User: The target is large ribosomal subunit protein uL23 from unclassified Candidatus Dependentiae.

Target sequence: MELNIYDIIKRPVITSKSIELYKKLGKITLEVHTSANKTMIKDAVEKIWAVKVAGVGVVNLEGKVKTFARRDFKSSDRKKAIITLKQGYKIEIPGMLETMGAVESAGVEKEDN

Starting antibody Fv, numbered sequentially along each chain: VH: EVQLQQSGPVLVKPGASVKISCKASGYTFTSYYMHWVRQSNGKSLEWIGRIYPGSGNASYKHNFKDKASLTVDKSSSTAYMELHSLTSEDSAVYYCARLALNYWGQGTTLTVSS VL: QAVVTQESALTTSPGETVTLTCRSSTGAVTYFHFENWVQEKPDHLFTGLIAGTSVRLPGVPARFSGSLIGDKAALTITGAQTEDEAIYFCALRYGVPTVFGGGTKLTVL

A model of the two together, with the target as the first chain:
């Protein structure tokens, strides 16, 4: 499998759980290519953001079976990575920062989960 | 709220060095990257580099690695950019910024004139 | 080396909807480019409008919105006003560095 490092990291996962992990433990949750292993993910994150990674956890998410035109199909599998950075490093994701930098008592601008 | 207050305008001769300051308030200075950007006359903005004040780790655009040096003073919540071996091509307005949240200092005009 | 491209100028009228675009030379603009939109008024007054594609900064009027449209980042002004006449820069993050577009001069007549 030949993957560009920019093809390995797909999108940030922004949910109440991932924001809590980010705030409390400094962990970053990303959707990654299903063929990427921990070493590939670590190398991509370190090269893209010029950081040092202390750990990578992966979660494989099996696709769901769907029916279309009287035939069963399985939706695409997905993979998440939970990234722990070494002390002194940070990756700033605006959607995770908005509650810390823009919060007033009356309002918080929210993104989709 | 978040304020980034920069030092005043500077007029210097070619070959000099200058140090521009950016005093931050309204947030935890050590927890967020500080970026530096410049705008030359009639040109788009150029990213110079960033520093993480908690560790002092800095990263630079390749063409600025020998031109700029980024430092911080945690006790005063102040970021600094020192510019070296100035030429007239370095005349620009220089900004400190928190780019992830799109907050900008007011800019520091640097004029390099013989 | 990435290049970010914007319209050099656009003209609109009060009350009209106008969309400014921001294209990356590396391909489609993605969520990891964390698009920023900055307004520049004549005295080097920089005001951040949008961070991270769609986050509107405090105090920014609701008529400003950021999005991804097709392969591009976009700033939409719904119901433009005369005070919106300004230069608008987009910025895309490529991991560590940020690359700015050349700016769009918006004229409101």
């Amino acid at each position: 499998m030949e993957l560009n490092i920019y093809d390995i990291i797909k999108r940030p996962v922004i949910t109440s759980k991932s924001i809590e992990l980010y705030k409390k433990l400094g962990k970053i949750t990303l959707e990654v290519h299903t063929s990427a292993n921990k070493t590939m993910i670590k190398d991509a994150v370190e090269k893209i953001w010029a950081v040092k990674v202390a750990g990578v956890g992966v979660v494989n998410l099996e696709g769901k079976v769907k029916t279309f035109a009287r035939r069963d199909f399985k939706s695409s599998d997905r993979k998440k990575a939970i990234i722990t950075l070494k002390q002194g490093y940070k990756i700033e994701i605006p959607g995770m920062l908005e509650t810390m930098g823009a919060v007033e008592s009356a309002g918080v601008e929210k993104e989709d989960n | 709220e978040v304020q980034l207050q920069q030092s005043g305008p500077v007029l210097v001769k070619p070959g000099a060095s200058v140090k521009i300051s950016c005093k931050a308030s309204g947030y935890t200075f050590t927890s967020y990257y500080m970026h530096w950007v410049r705008q030359s006359n009639g040109k788009s903005l150029e990213w110079i580099g960033r520093i993480y004040p908690g560790s002092g780790n800095a990263s630079y655009k390749h063409n600025f690695k020998d031109k700029a040096s980024l430092t911080v003073d945690k006790s005063s919540s102040t970021a600094y950019m020192e510019l070296h071996s100035l030429t007239s091509e370095d005349s620009a307005v220089y900004y400190c910024a928190r780019l992830a949240l799109n907050y900008w200092g007011q800019g520091t005009t640097l004029t390099v004139s013989s | 080396q990435a290049v970010v491209t914007q319209e050099s100028a656009l003209t609109t009228s009060p009350g009209e909807t106008v969309t400014l675009t921001c294209r990356s030379s590396t391909g489609a603009v993605t969520y990891f480019h964390f698009e920023n939109w900055v307004q520049e008024k004549p005295d080097h007054l920089f005001t951040g409008l949008i961070a991270g594609t769609s986050v509107r900064l405090p105090g920014v009027p609701a008529r400003f919105s950021g999005s991804l449209i097709g392969d591009k980042a976009a700033l939409t002004i719904t119901g433009a006003q005369t005070e919106d006449e300004a230069i608008y820069f987009c910025a895309l993050r490529y991991g560590v560095p940020t690359v700015f577009g050349g700016g769009t001069k918006l004229t409101v007549l």

All structures and binding outcomes here are computed, not measured.

Does the design with heavy-chain Y33L, L99E and N102T hold the target more tightly?

Reply: Seemingly yes; it is predicted to bind better and becomes the current lead. In CDR-H3, two positions without steady contacts engage: E99 forms a salt bridge with target K90, despite lying near the like-charged target E92, and T102 hydrogen-bonds to target E98. In CDR-H1, L33 still rests against target K90 and E92 but loses the tyrosine's hydrogen bonds. The swaps come together, so none earns sole credit.

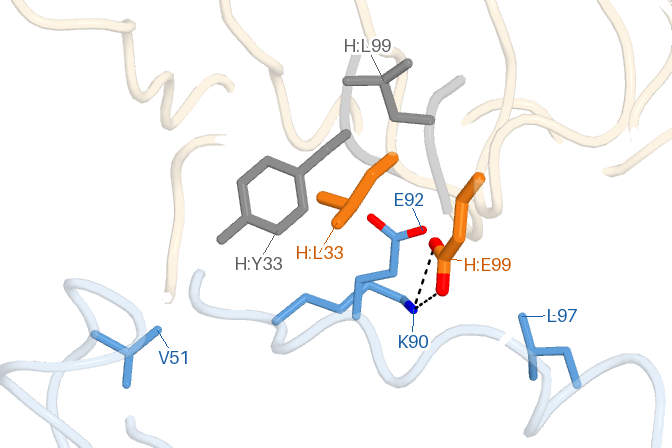
Heavy-chain Y33L and L99E, with old side chains gray, new ones orange, and target residues including K90 and E92 blue. These views use one predicted model apiece and draw its polar contacts as dashes; a bond that most other predictions lack is treated as absent in the text.

User: Would light-chain V96P make the binder better?

Reply: Probably not; it looks worse in the prediction. This CDR-L3 valine touches target W49 and shares a backbone hydrogen bond with target I48. Proline touches W49 and A50 but loses that bond, perhaps because it lacks a backbone NH.

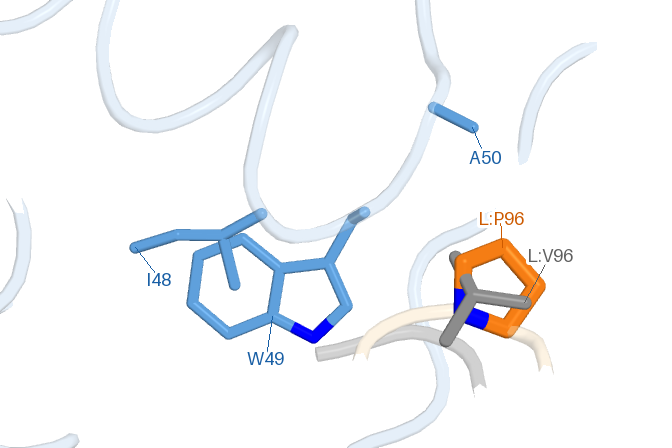
Light-chain V96P beside target I48, W49 and A50.

User: Which binds more tightly, the heavy-chain E99D design or the current lead?

Reply: The current lead, by a wide predicted margin. Aspartate loses the salt bridge to target K90 yet stays near target E92. Being one carbon shorter, it apparently keeps the repulsion without the attraction.

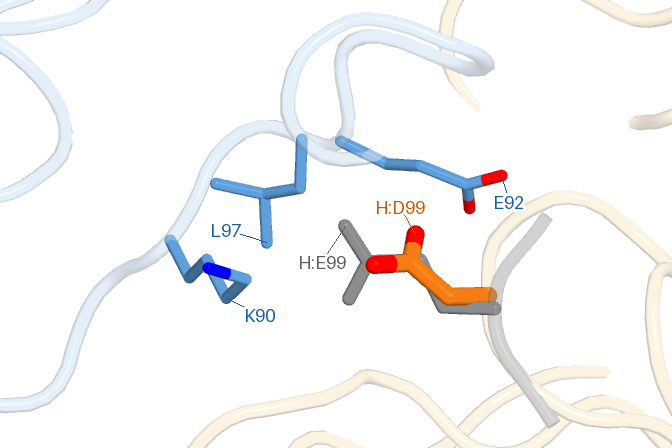
Heavy-chain E99D with target K90, E92 and L97.

User: Label heavy-chain L33E, H35Y and R98H together as gain, loss or neutral.

Reply: A large predicted loss. In the current lead, heavy-chain L33 lies against target K90 and E92, heavy-chain H35 hydrogen-bonds to that E92, and heavy-chain R98 grazes target E98. The new design cannot be placed reliably on the target, so no single swap can be blamed.

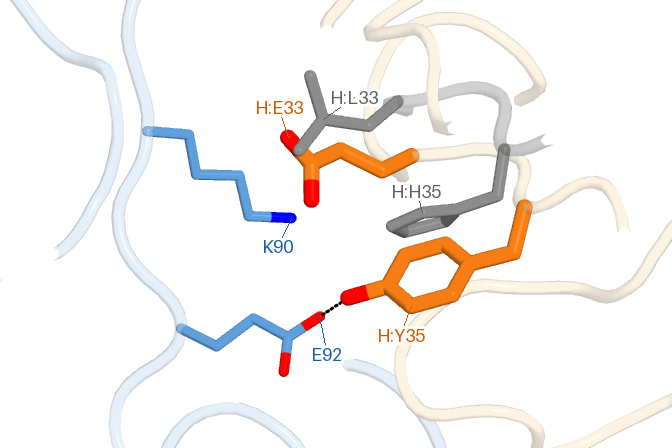
Heavy-chain L33E and H35Y with target K90 and E92.

User: Is light-chain Y31D worth pursuing?

Reply: Yes, it is predicted to bind better and becomes the current lead. Neither residue at this CDR-L1 position touches the target steadily, and light-chain P58 loses contact with target E98, so the contacts don't explain the gain.

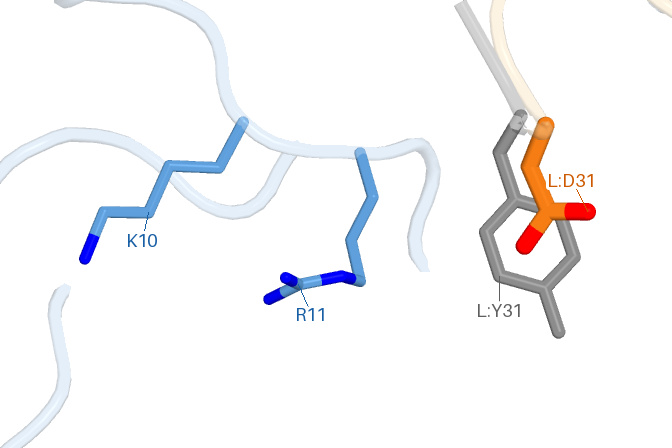
Light-chain Y31D with target K10 and R11.

User: On this new lead, does light-chain V96P tighten the hold?

Reply: Seemingly not; its modelled grip loosens. Valine touches target W49 and A50, proline only A50. Light-chain F34 also loses target P12, I93 and P94, suggesting that the rigid proline disturbs neighbouring packing.

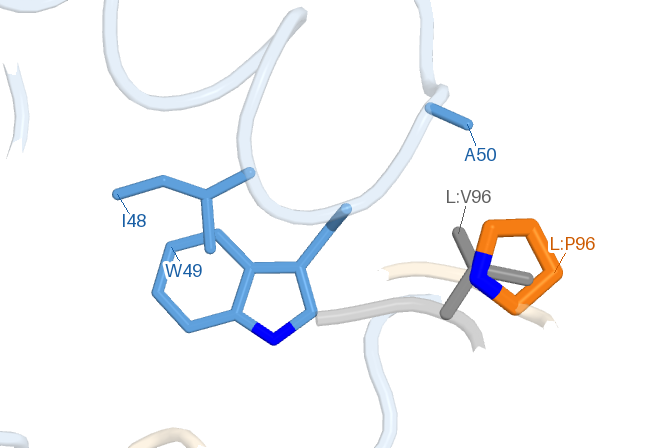
Light-chain V96P near target I48, W49 and A50.

User: Would heavy-chain N57I with light-chain V96P and T98Y improve the binder?

Reply: Probably not; predicted binding is worse. In CDR-H2, N57I trades a hydrogen bond to the target G88 backbone for packing against G88 and Y89. In CDR-L3, proline keeps valine's contacts, while Y98 hydrogen-bonds to target E92 where threonine has no steady partner. Their effects can't be separated here.

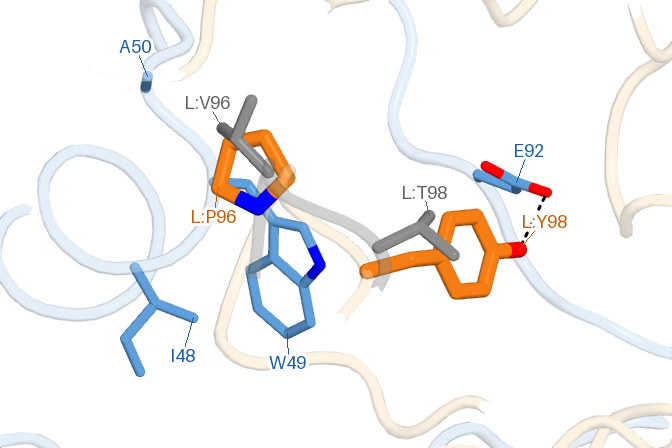
Light-chain V96P and T98Y with target W49, A50 and E92.

User: Compare heavy-chain S55Q with the current lead: which binds more tightly?

Reply: The current lead is expected to. This CDR-H2 serine nestles against target G88 and hydrogen-bonds to its backbone, whereas glutamine only brushes it. Heavy-chain Y52 also loses target G88 and Y89. A short side chain seems to suit this close approach.

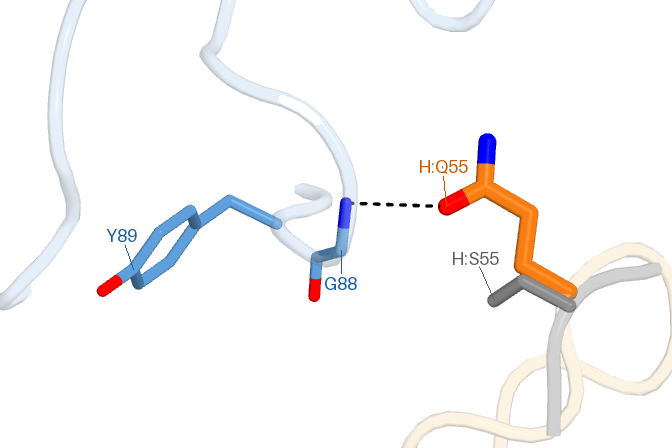
Heavy-chain S55Q by target G88 and Y89, with the old binder laid onto the new pose.

User: Is heavy-chain E99K a gain, a loss or neutral?

Reply: A predicted loss. Reversing the charge gives up the salt bridge with target K90. Lysine pairs with target E98 and E111 instead, which apparently doesn't make up for it.

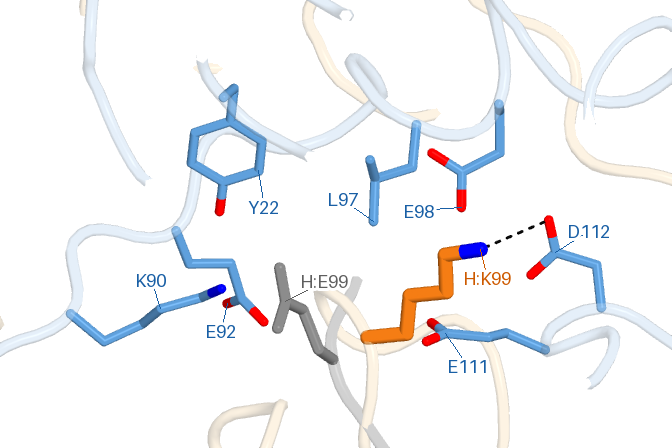
Heavy-chain E99K with target K90, E92, E98 and E111.

User: Is heavy-chain E99H worth pursuing?

Reply: No, it is predicted to bind far worse. Histidine touches target Y22 and E92 but makes no bridge to target K90, which heavy-chain L33 also stops touching. Every replacement for glutamate loses that bridge, suggesting that both charge and reach matter.

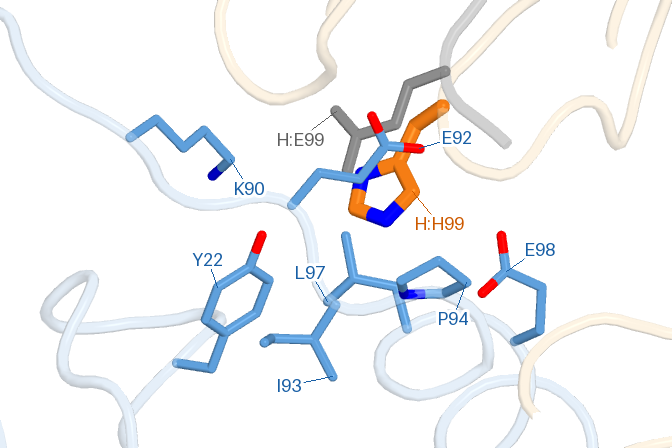
Heavy-chain E99H with target Y22, K90 and E92.

User: Does the design with light-chain F32I, R93L and V96P hold on more tightly?

Reply: Seemingly not; its predicted grip stays similar, so the current lead stands. In CDR-L1, F32I keeps target I9 and exchanges target W49 for K10 and R11. In CDR-L3, R93L keeps target P94 but drops a salt bridge to target E92, and V96P keeps only target W49. Opposing effects may be cancelling.

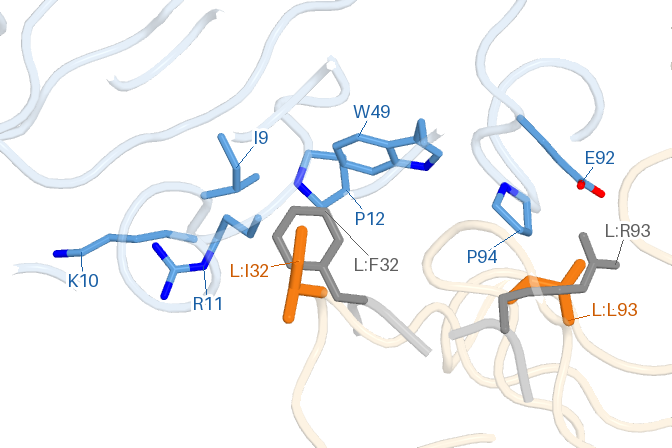
Light-chain F32I and R93L with target I9, K10, R11, E92 and P94.

User: Would heavy-chain S55R make the binder better?

Reply: Probably not; it is modelled as worse. Arginine still touches target G88 but loses serine's hydrogen bond, and heavy-chain Y52 loses target Y89. As with glutamine, extra length seems unwelcome.

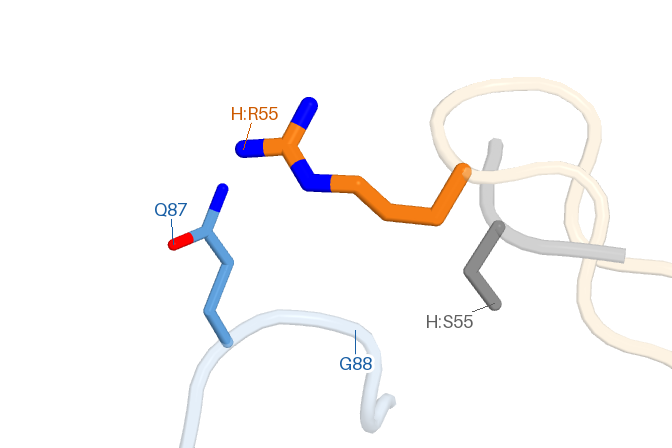
Heavy-chain S55R beside target Q87 and G88.

User: Which binds more tightly, heavy-chain Y52E or the current lead?

Reply: The current lead, by far, in the prediction. This CDR-H2 tyrosine lies across target G88, Y89 and K90. With glutamate no reliable complex emerges, so the loss of the ring's broad packing surface is only a plausible cause.

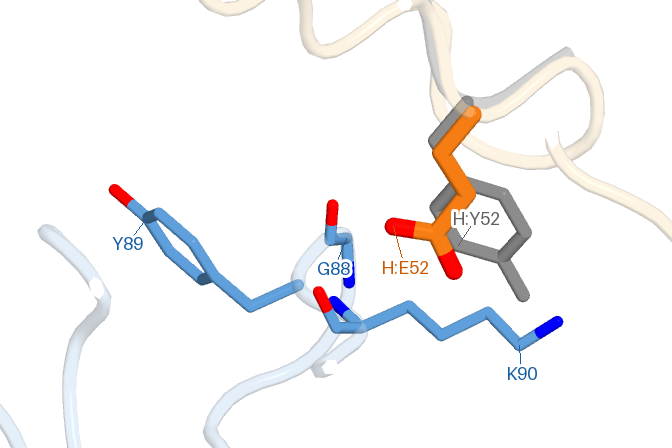
Heavy-chain Y52E laid onto the earlier design's pose, with target G88, Y89 and K90.

User: Label heavy-chain L33G as gain, loss or neutral.

Reply: A computed loss. Glycine gives up leucine's contacts with target K90 and E92, and heavy-chain Y52 leaves target G88 and Y89. New polar contacts, including salt bridges from heavy-chain R50 and R98, apparently can't replace that packing.

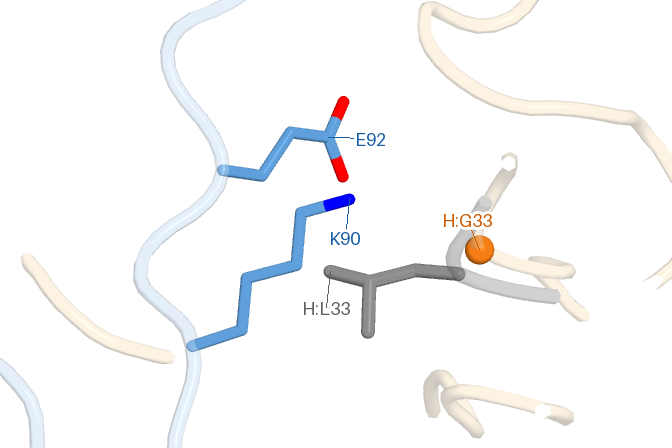
Heavy-chain L33G with target K90 and E92.

User: Is light-chain R93L worth pursuing alone?

Reply: Yes, predicted binding improves, making it the current lead. Leucine gives up arginine's salt bridge with target E92 but packs against both E92 and P94. Heavy-chain E99 no longer has a close like-charge encounter with target E92, while heavy-chain R50 and light-chain F34 gain contacts with target W49. These shifts may outweigh the lost bridge.

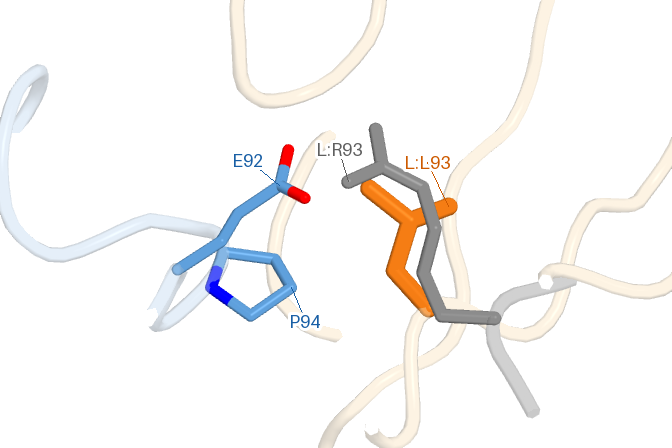
Light-chain R93L with target E92 and P94.

User: Does adding light-chain T98Y tighten the hold?

Reply: Seemingly not; the predicted grip loosens. Unlike threonine, tyrosine reaches target E92 and hydrogen-bonds to it. However, light-chain H33, F34 and Y94 lose target R11, W49 and I48 respectively. Despite gains elsewhere, the larger ring may displace more useful contacts.

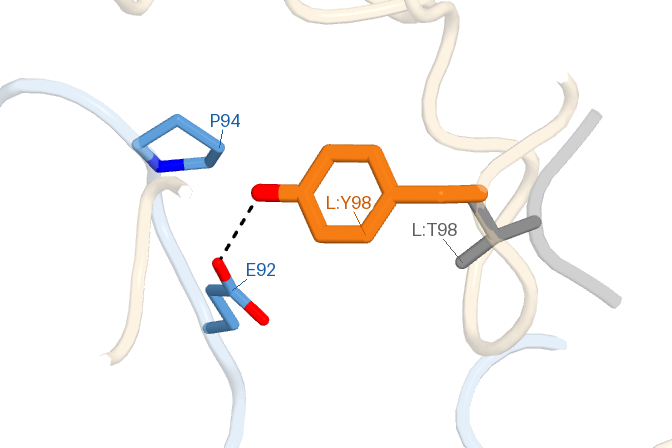
Light-chain T98Y with target E92 and P94.

User: Would light-chain F34L make the binder better?

Reply: Probably not; predicted binding looks unchanged, and the swap isn't kept. This CDR-L1 phenylalanine touches target P12, W49 and P94, whereas leucine keeps only P94, so the ring seems dispensable.

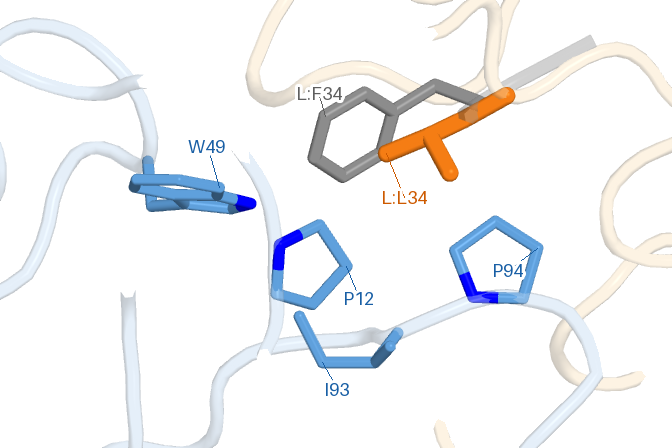
Light-chain F34L with target P12, W49 and P94.

User: Which design is best overall, and what does this target want?

Reply: The best carries heavy-chain Y33L, L99E and N102T with light-chain Y31D and R93L. It is predicted to bind far better than the start, with a confidently modelled interface.

Final sequence: VH: EVQLQQSGPVLVKPGASVKISCKASGYTFTSYLMHWVRQSNGKSLEWIGRIYPGSGNASYKHNFKDKASLTVDKSSSTAYMELHSLTSEDSAVYYCAREALTYWGQGTTLTVSS VL: QAVVTQESALTTSPGETVTLTCRSSTGAVTDFHFENWVQEKPDHLFTGLIAGTSVRLPGVPARFSGSLIGDKAALTITGAQTEDEAIYFCALLYGVPTVFGGGTKLTVL

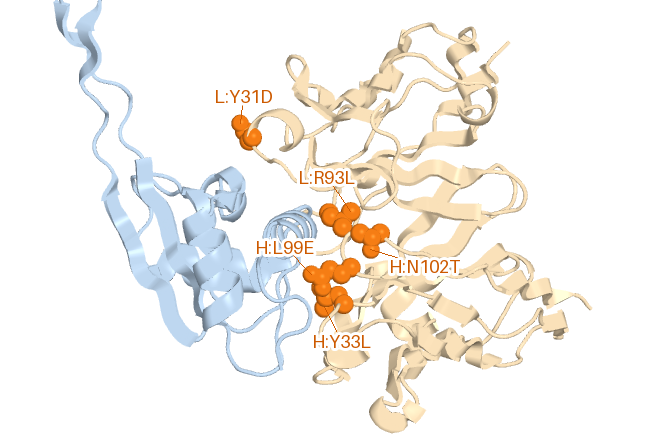
The final complex, target pale blue and binder pale orange, with side chains that differ from the start as orange spheres.

The predictions favor a close fit along the target loop from G88 to P94. On the heavy chain, that means glutamate at 99 to reach target K90, leucine at 33 against target K90 and E92, tyrosine at 52 across the loop, and a small hydrogen-bonding serine at 55 beside target G88.

On the light chain, they favor leucine over arginine at 93 against target P94, valine at 96 near target I48, and aspartate at 31, for reasons the contacts leave open. Either phenylalanine or leucine serves at 34.

They argue against shortening or removing the acid at heavy-chain 99, long side chains at heavy-chain 55, stripping the packing from heavy-chain 33 or 52, proline at light-chain 96 and tyrosine at light-chain 98. An added hydrogen bond or salt bridge is not expected to help reliably when it costs existing contacts.